# Reading a nanobody interface on an Emticicia adhesin, substitution by substitution

A lysine stands out on this adhesin from Emticicia, a positive charge beside a stretch of strand rich in leucine and aromatic residues. The starting nanobody reached across both features, mostly with its CDR3 loop.

Target sequence: MIVFTPEAKKEILRTFSSPGIPDGYALRVGMKGGACSGSYLLGLDKASVHDEVYEIEGVVVVIDRRHLMYVIGTKIDYTQTDAGAGFVIMKE

Starting nanobody: QVQLVESGGGSVQAGGSLRLSCAASGSLSSFNSVAWFRQAPGKGREGVAVIDDGTYYADAVKGRFTISQDNAKNTLYLQMNSLKPEDTAMYYCAASKVAVTPNLDYIDFLFGYWGQGTQVTVSS

Structure prediction before any mutation:
Amino acid sequence: MIVFTPEAKKEILRTFSSPGIPDGYALRVGMKGGACSGSYLLGLDKASVHDEVYEIEGVVVVIDRRHLMYVIGTKIDYTQTDAGAGFVIMKE
Amino acid sequence: QVQLVESGGGSVQAGGSLRLSCAASGSLSSFNSVAWFRQAPGKGREGVAVIDDGTYYADAVKGRFTISQDNAKNTLYLQMNSLKPEDTAMYYCAASKVAVTPNLDYIDFLFGYWGQGTQVTVSS
């Protein structure tokens, strides 16, 4: 299970409301690199045969099956400061 | 708080070269992705080049532009060669706390740390 903070959900839903996004795109949540040294990744992507598809708090999420055990239990936050903002993914 | 400041923009004839720099006030190594974006008049902002666990380029700039990062100097660079009039745009340095998918078309929302931009103008 992935949890979005209110700020993260707001930013993600705002992005999907943009007129330039093709139909069928969802939020990819995954990993780059090895399990111990890898980084969490986000993006917009279409589901493939290797993906599981979820609807979480109104957000359609695609996850490669190989990444599930690493991304389950994460929180996706969006923090905002004077200099900028950003998504952060952390294990709960 | 991290500030990003671009420099190195200017006017150049087609076929010329420019090197953009992005100085960071904090550690660039604290970000999982660093990137250059550009926005031409009347167009949306588009990804140009990204470094995270790999290096990725937009198709329009492959073979002509090179992104690089010097962590000792806390600086991101974009070497732009064989410039074309269609490269005319405001260029932005950006950073993110997450890695991104390799497709640069729809990733700008993932970047929350932005510079103010530097103008590049390529005349024919």

Every structure and binding effect described here was computed, not measured. Residues are numbered sequentially along each chain rather than by an antibody scheme.

That lysine, target K32, formed salt bridges with binder D52 and D53 in CDR2. Binder residues 99 and 101 made backbone hydrogen bonds to the strand running from target Y40 to L42, while binder Y106 and F109 lay against hydrophobic side chains nearby. All substitutions below are in the binder, each variant being built on the best design up to that point, the parent sequence.

## 1. A99Y

The A99Y variant was predicted to leave the binder about as able to bind the target. The tyrosine in CDR3 added packing against target S39 and Y40, but the backbone bond to Y40 was lost, as were several contacts with target K32. Gains and losses may have cancelled, and the parent sequence stayed.

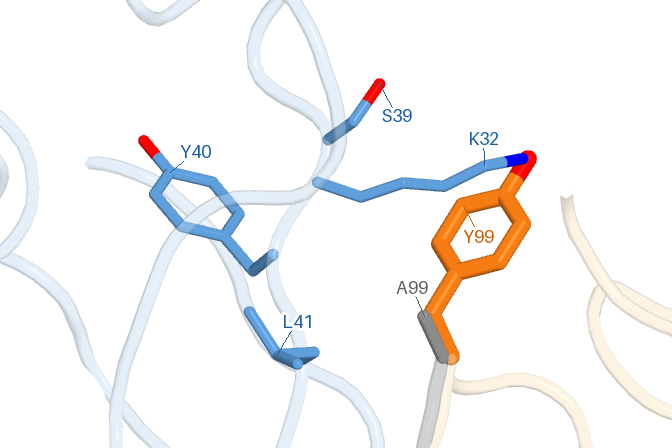
A99Y beside target K32, S39, Y40 and L41, with the old side chain in gray, the new one in orange and target residues in blue. Throughout, dashed lines are the polar contacts of just the one model drawn; the text counts only contacts that most of the models share.

## 2. F109A

F109A was predicted to reduce affinity sharply. The CDR3 phenylalanine had rested against target T15, L44 and F87, whereas alanine reached only T15. Removing the ring probably left a hydrophobic hollow unfilled.

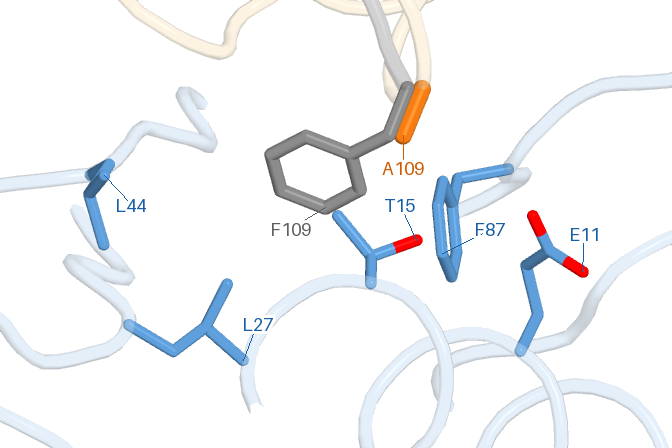
F109A near target T15, L27, L44 and F87.

## 3. A99Y+P102D

The binder bearing A99Y+P102D engaged the target more tightly in the model. Y99 now kept the backbone bonds to both target Y40 and L42, and D102 brought a negative charge to the edge of target K32, where proline had made no steady contact. Since A99Y alone was neutral, the aspartate probably made the difference, at least alongside tyrosine. This became the parent sequence.

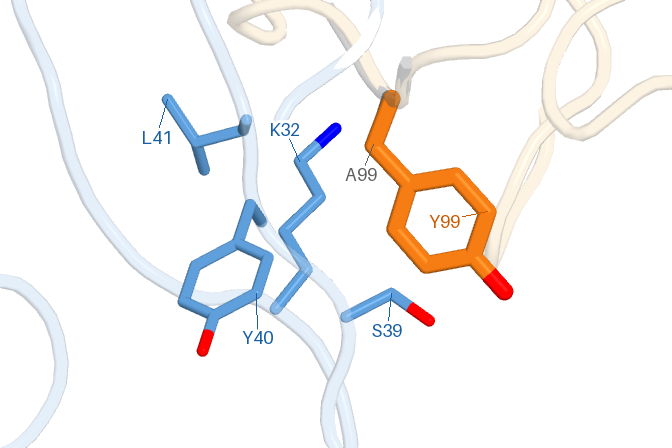
A99Y with target K32, S39, Y40 and L41.

## 4. Y99S

Y99S was expected to leave the binder less able to bind. Serine hydrogen-bonded to target S39 and kept the backbone pairing, but no longer touched target K32, and binder T101 lost its packing too. A small polar group seemed a poor exchange for the ring.

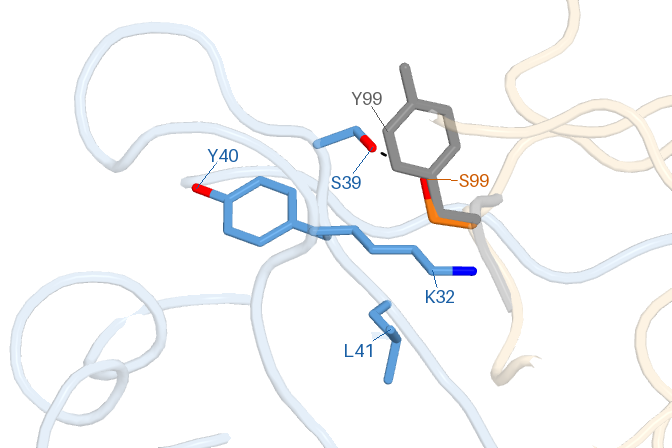
Y99S against target K32, S39, Y40 and L41.

## 5. N32D+Y99V+T101I+F109L

N32D+Y99V+T101I+F109L was predicted to weaken binding greatly. The model could not place this variant reliably, so its contacts are unknown. It altered CDR1 and three CDR3 anchors at once, and no single substitution can be blamed.

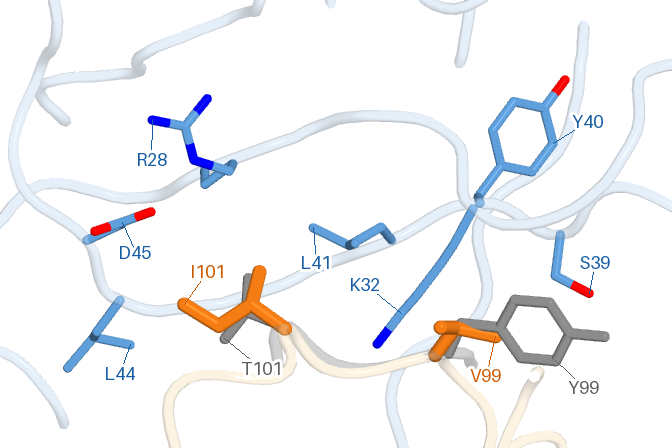
Y99V and T101I near target R28, K32, S39 and L41.

## 6. V100W

The binder bearing V100W was modelled as holding the target far less tightly. Valine's backbone had hydrogen-bonded to target K32, while tryptophan merely grazed K32, L41 and L42. Neighbouring binder T101 also lost its backbone bond to target L42, suggesting that the bulky ring disturbed the strand pairing.

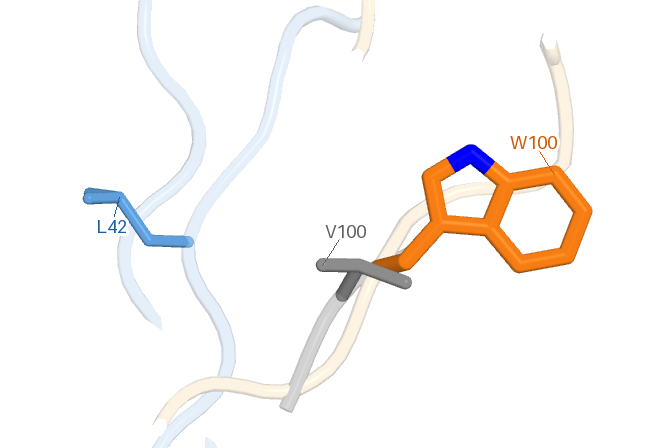
V100W beside target L42.

## 7. L110V

L110V was predicted to improve binding. The shorter CDR3 side chain kept target L42 and gave up F87, while binder F109 gained contacts with target L27 and G43. Trimming one residue may have let the adjacent ring settle deeper. L110V was carried forward.

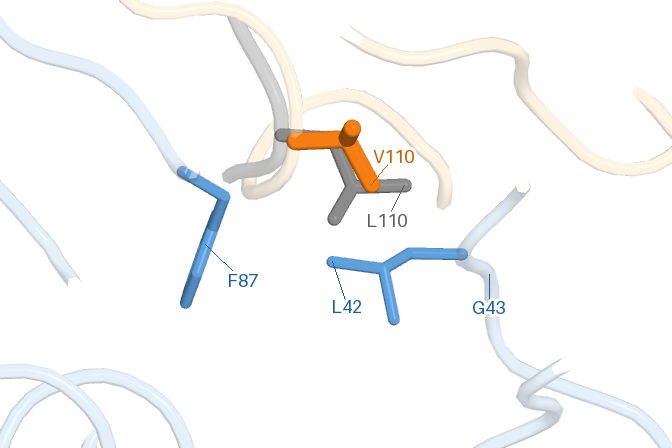
L110V with target L42, G43 and F87.

## 8. D52R+V100I+Y106Q+Y113F

D52R+V100I+Y106Q+Y113F lowered predicted affinity steeply. Arginine put a positive charge beside target K32, whose salt bridges to binder positions 52 and 102 disappeared. Glutamine kept only target I21 from the tyrosine's patch of I21, P22, Y25 and L44, and I100 and F113 made only glancing contacts. Any of these could have contributed.

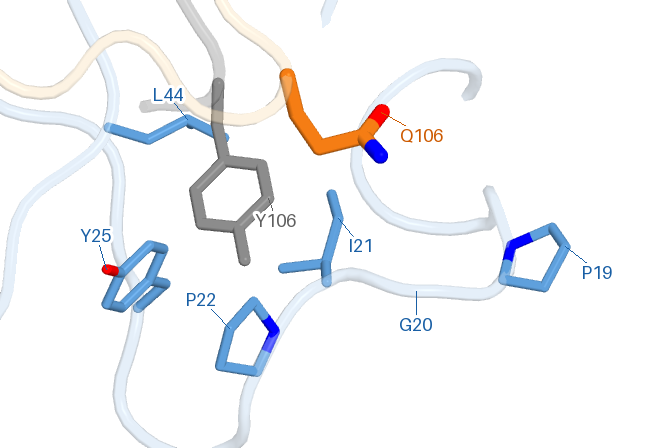
Y106Q near target I21, P22, Y25 and L44.

## 9. Y99A+V100F+T101L+G112Y

The binder bearing Y99A+V100F+T101L+G112Y was expected to bind much more loosely. A99 and F100 retained their backbone bonds, but L101 lost the one to target L42. Y112 traded glycine's backbone bond to target A85 for side-chain contacts around T79 and T81, which apparently did not make up for the losses.

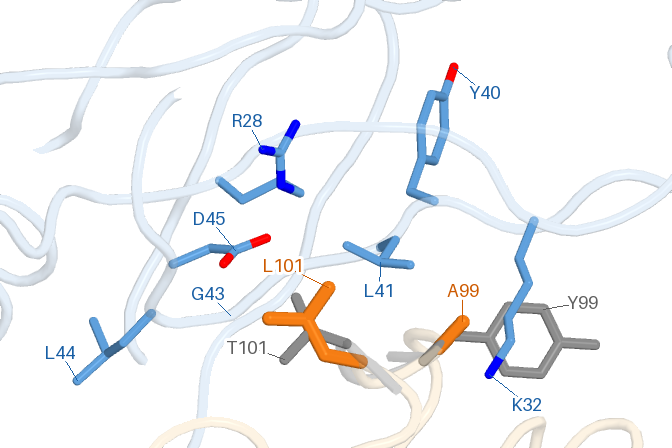
Y99A and T101L among target R28, K32, L41 and G43.

## 10. Y56S+V98T

Y56S+V98T left predicted binding about unchanged. Serine in CDR2 gave up the tyrosine's contact with target K32, and threonine only brushed target L42 and I89, where valine had sat snugly. Both positions seemed tolerant, but the parent sequence was kept.

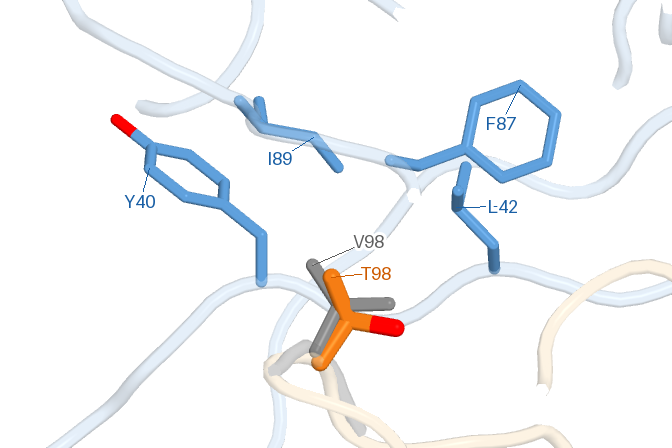
V98T with target Y40, L42, F87 and I89.

## 11. A58R+V100T+V110L+G112A

A58R+V100T+V110L+G112A was predicted to cost a great deal of affinity. R58 made no steady contact, and T100 kept the backbone bond to target K32. With leucine back at 110, binder F109 lost target L27 and G43 again, while A112 touched target A85 without glycine's backbone bond. Those last changes are plausible causes.

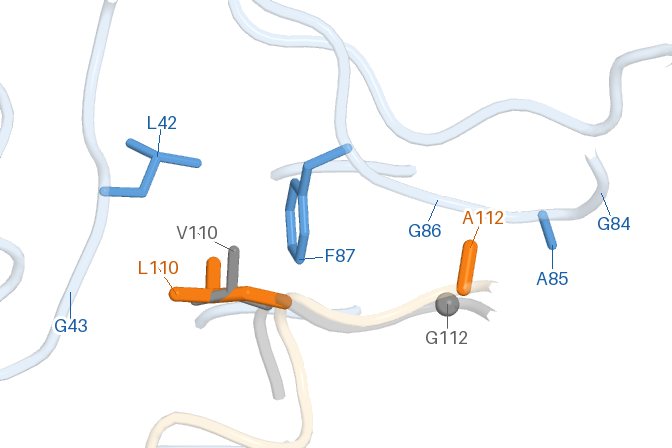
G112A and V110L near target L42, A85 and F87.

## 12. Y99E

The binder bearing Y99E engaged the target less tightly in the model. Like serine, glutamate hydrogen-bonded to target S39 and kept the backbone pairing but lost target K32. It formed no salt bridge, so being near the lysine was apparently not enough to make an acid useful.

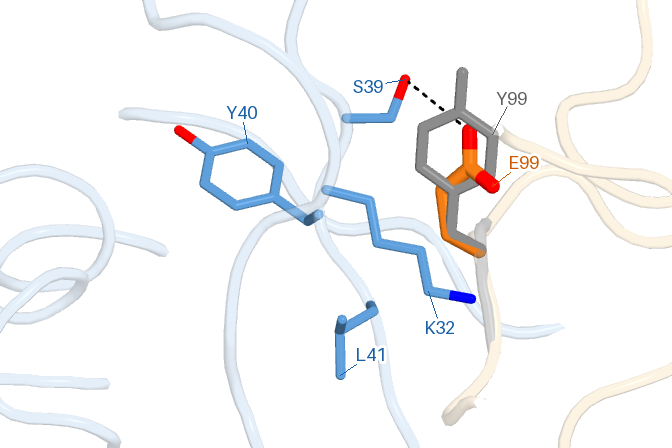
Y99E beside target K32, S39, Y40 and L41.

## 13. K97N+N103D+D105S+Y113N

K97N+N103D+D105S+Y113N was expected to leave the binder better able to bind. N113 replaced tyrosine's packing with a hydrogen bond to the backbone of target A83. Binder Q1 and V2 gained backbone bonds to target D82 and A83, although G112 lost its bond to target A85. The other new residues made little or no contact. A better fit against this target loop may explain the gain, but no substitution was isolated. All four joined the parent sequence.

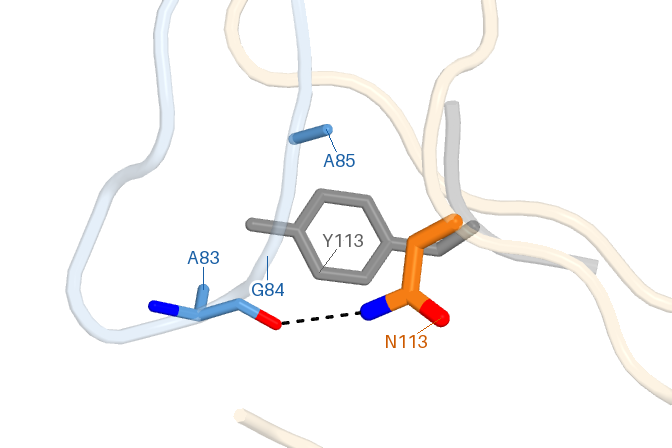
Y113N against target A83, G84 and A85.

## 14. D52Y+Y56P+F109W+G112E

D52Y+Y56P+F109W+G112E was predicted to reduce affinity severely. Both CDR2 positions lost target K32, salt bridge included. W109 occupied much of the phenylalanine's hollow, exchanging target L44 for L42. E112 pressed on target A83 and G86, and binder V2 lost its hold on A83. The cost may have been spread across the interface.

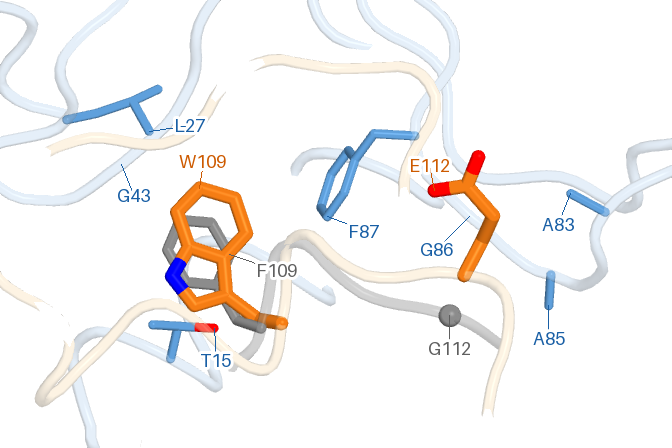
F109W and G112E with target T15, L27, A83, G86 and F87.

## 15. Y106F

The binder bearing Y106F was modelled as binding about as tightly as the parent sequence, which was retained. Phenylalanine covered the same target residues, I21, P22, Y25 and L44, so the tyrosine's hydroxyl appeared dispensable.

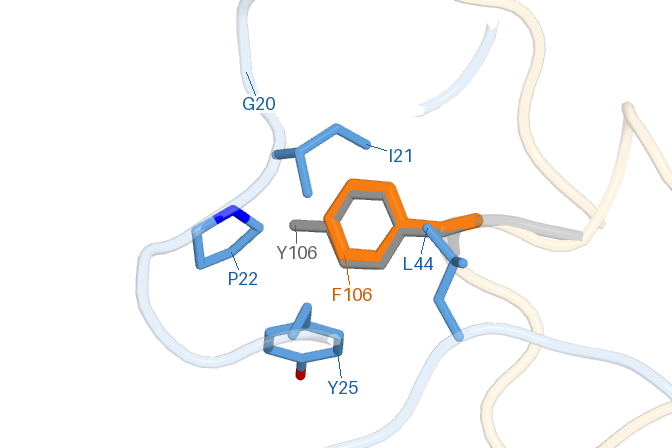
Y106F on target I21, P22, Y25 and L44.

## 16. D103L+G112V

D103L+G112V made predicted binding much weaker. L103 added packing on target Y25, and V112 on target Y78, A85 and G86, yet binder Q1 and V2 lost their backbone bonds to the target loop. A side chain at 112 may have wedged that loop away from the binder's N-terminus.

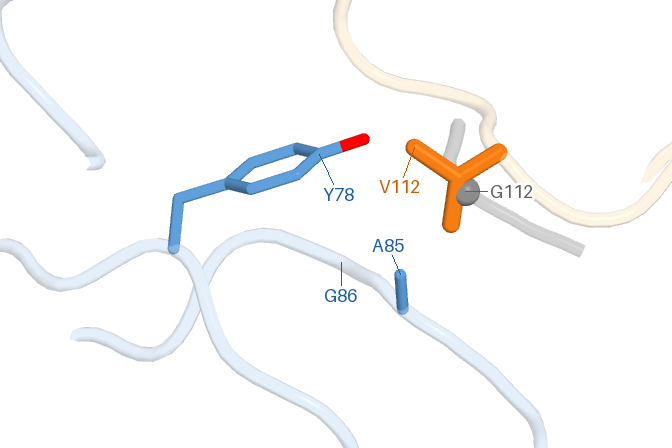
G112V beside target Y78, A85 and G86.

## 17. N97Q+V100L+Y106R+G112L

N97Q+V100L+Y106R+G112L was predicted to bring a large drop in affinity. No dependable binding geometry emerged, so contacts cannot explain the result. Placing charged arginine where a ring had covered a hydrophobic patch is one possible cause among several.

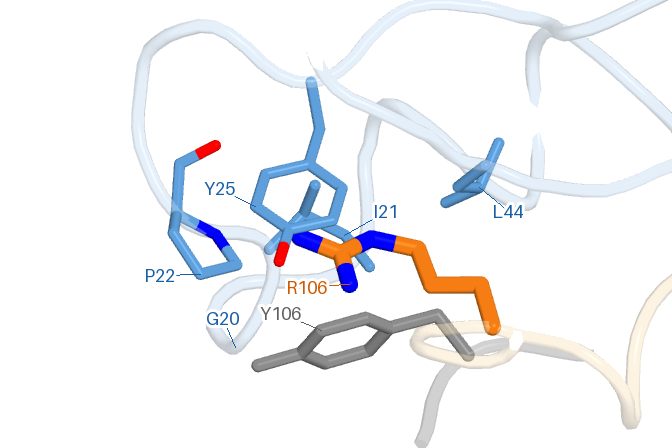
Y106R, laid onto the earlier design's pose, near target I21, P22, Y25 and L44.

## 18. D52Y+D53H+N97T+T101S

The binder bearing D52Y+D53H+N97T+T101S was expected to engage the target far more weakly. Replacing the CDR2 aspartates removed a salt bridge to target K32 and a hydrogen bond to target G33. S101 kept its backbone bond but lost threonine's packing on target R28 and G43. A new bond from T97 to the backbone of target F87 evidently did not compensate.

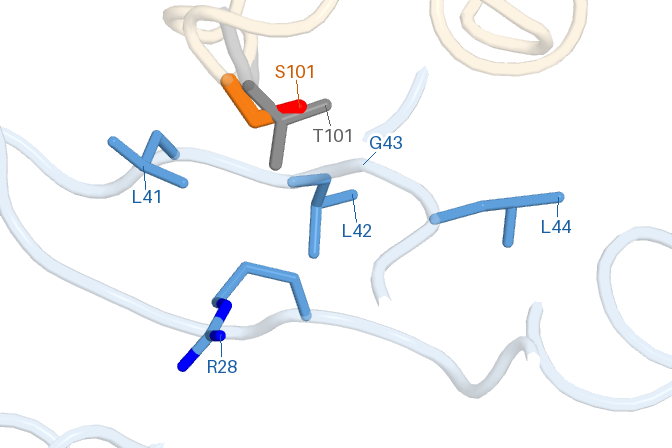
T101S with target R28, L42 and G43.

## 19. Y106T+G112R

Y106T+G112R was predicted to leave the binder much less able to bind. Threonine hydrogen-bonded to the backbone of target L44 but no longer covered I21 and P22. Arginine gained a salt bridge with target E11 and a hydrogen bond to Y78, while binder Q1 and V2 again lost their backbone bonds. The new polar contacts seemed worth less than those displaced.

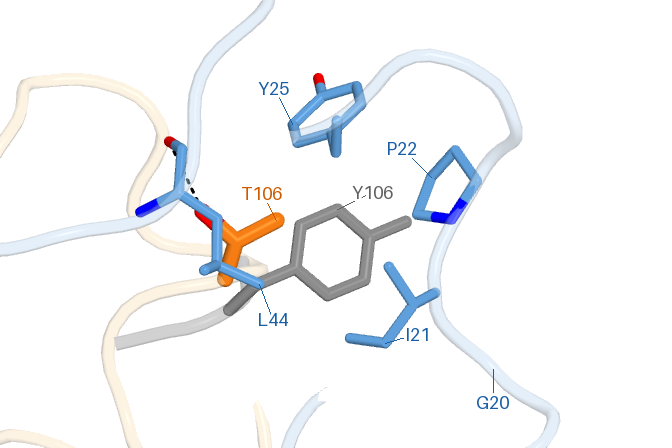
Y106T near target I21, P22, Y25 and L44.

## What this target wants from a binder

The best design was variant 13, carrying K97N+A99Y+P102D+N103D+D105S+L110V+Y113N. It had a confidently modelled interface and was predicted to bind far better than the starting nanobody.

Final nanobody: QVQLVESGGGSVQAGGSLRLSCAASGSLSSFNSVAWFRQAPGKGREGVAVIDDGTYYADAVKGRFTISQDNAKNTLYLQMNSLKPEDTAMYYCAASNVYVTDDLSYIDFVFGNWGQGTQVTVSS

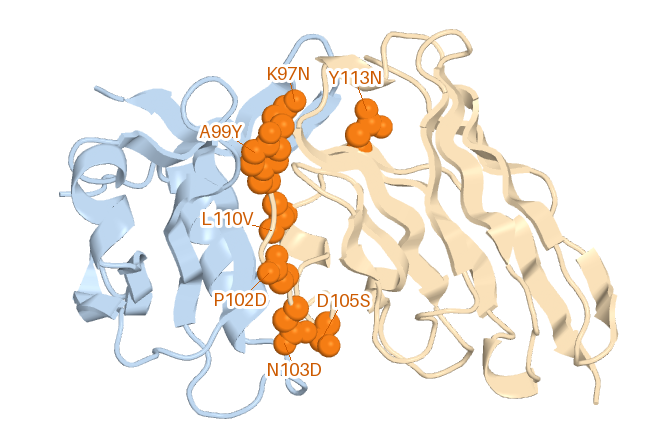
The final complex, with the target in pale blue, the binder in pale orange and side chains that differ from the start as orange spheres.

The predictions favored a CDR3 whose backbone paired with target Y40 and L42, with tyrosine at binder position 99, valine at 100 and threonine at 101. Around target K32 they favored aspartates, with salt bridges from binder 52 and 102 and a bond from 53 to neighbouring target G33.

The hydrophobic patches suited aromatic rings: tyrosine or phenylalanine at binder 106 over target I21, P22, Y25 and L44, and phenylalanine at 109 between target T15, L44 and F87, helped by a compact valine at 110. At the target loop around A83, the favored arrangement was glycine at 112, asparagine at 113 and close backbone contact from the binder's N-terminus.

The predictions argued against serine or glutamate at 99, tryptophan at 100 and alanine at 109. Every variant that replaced D52, removed the ring at 106 or added a side chain at 112 also fared much worse, although those changes always came with others.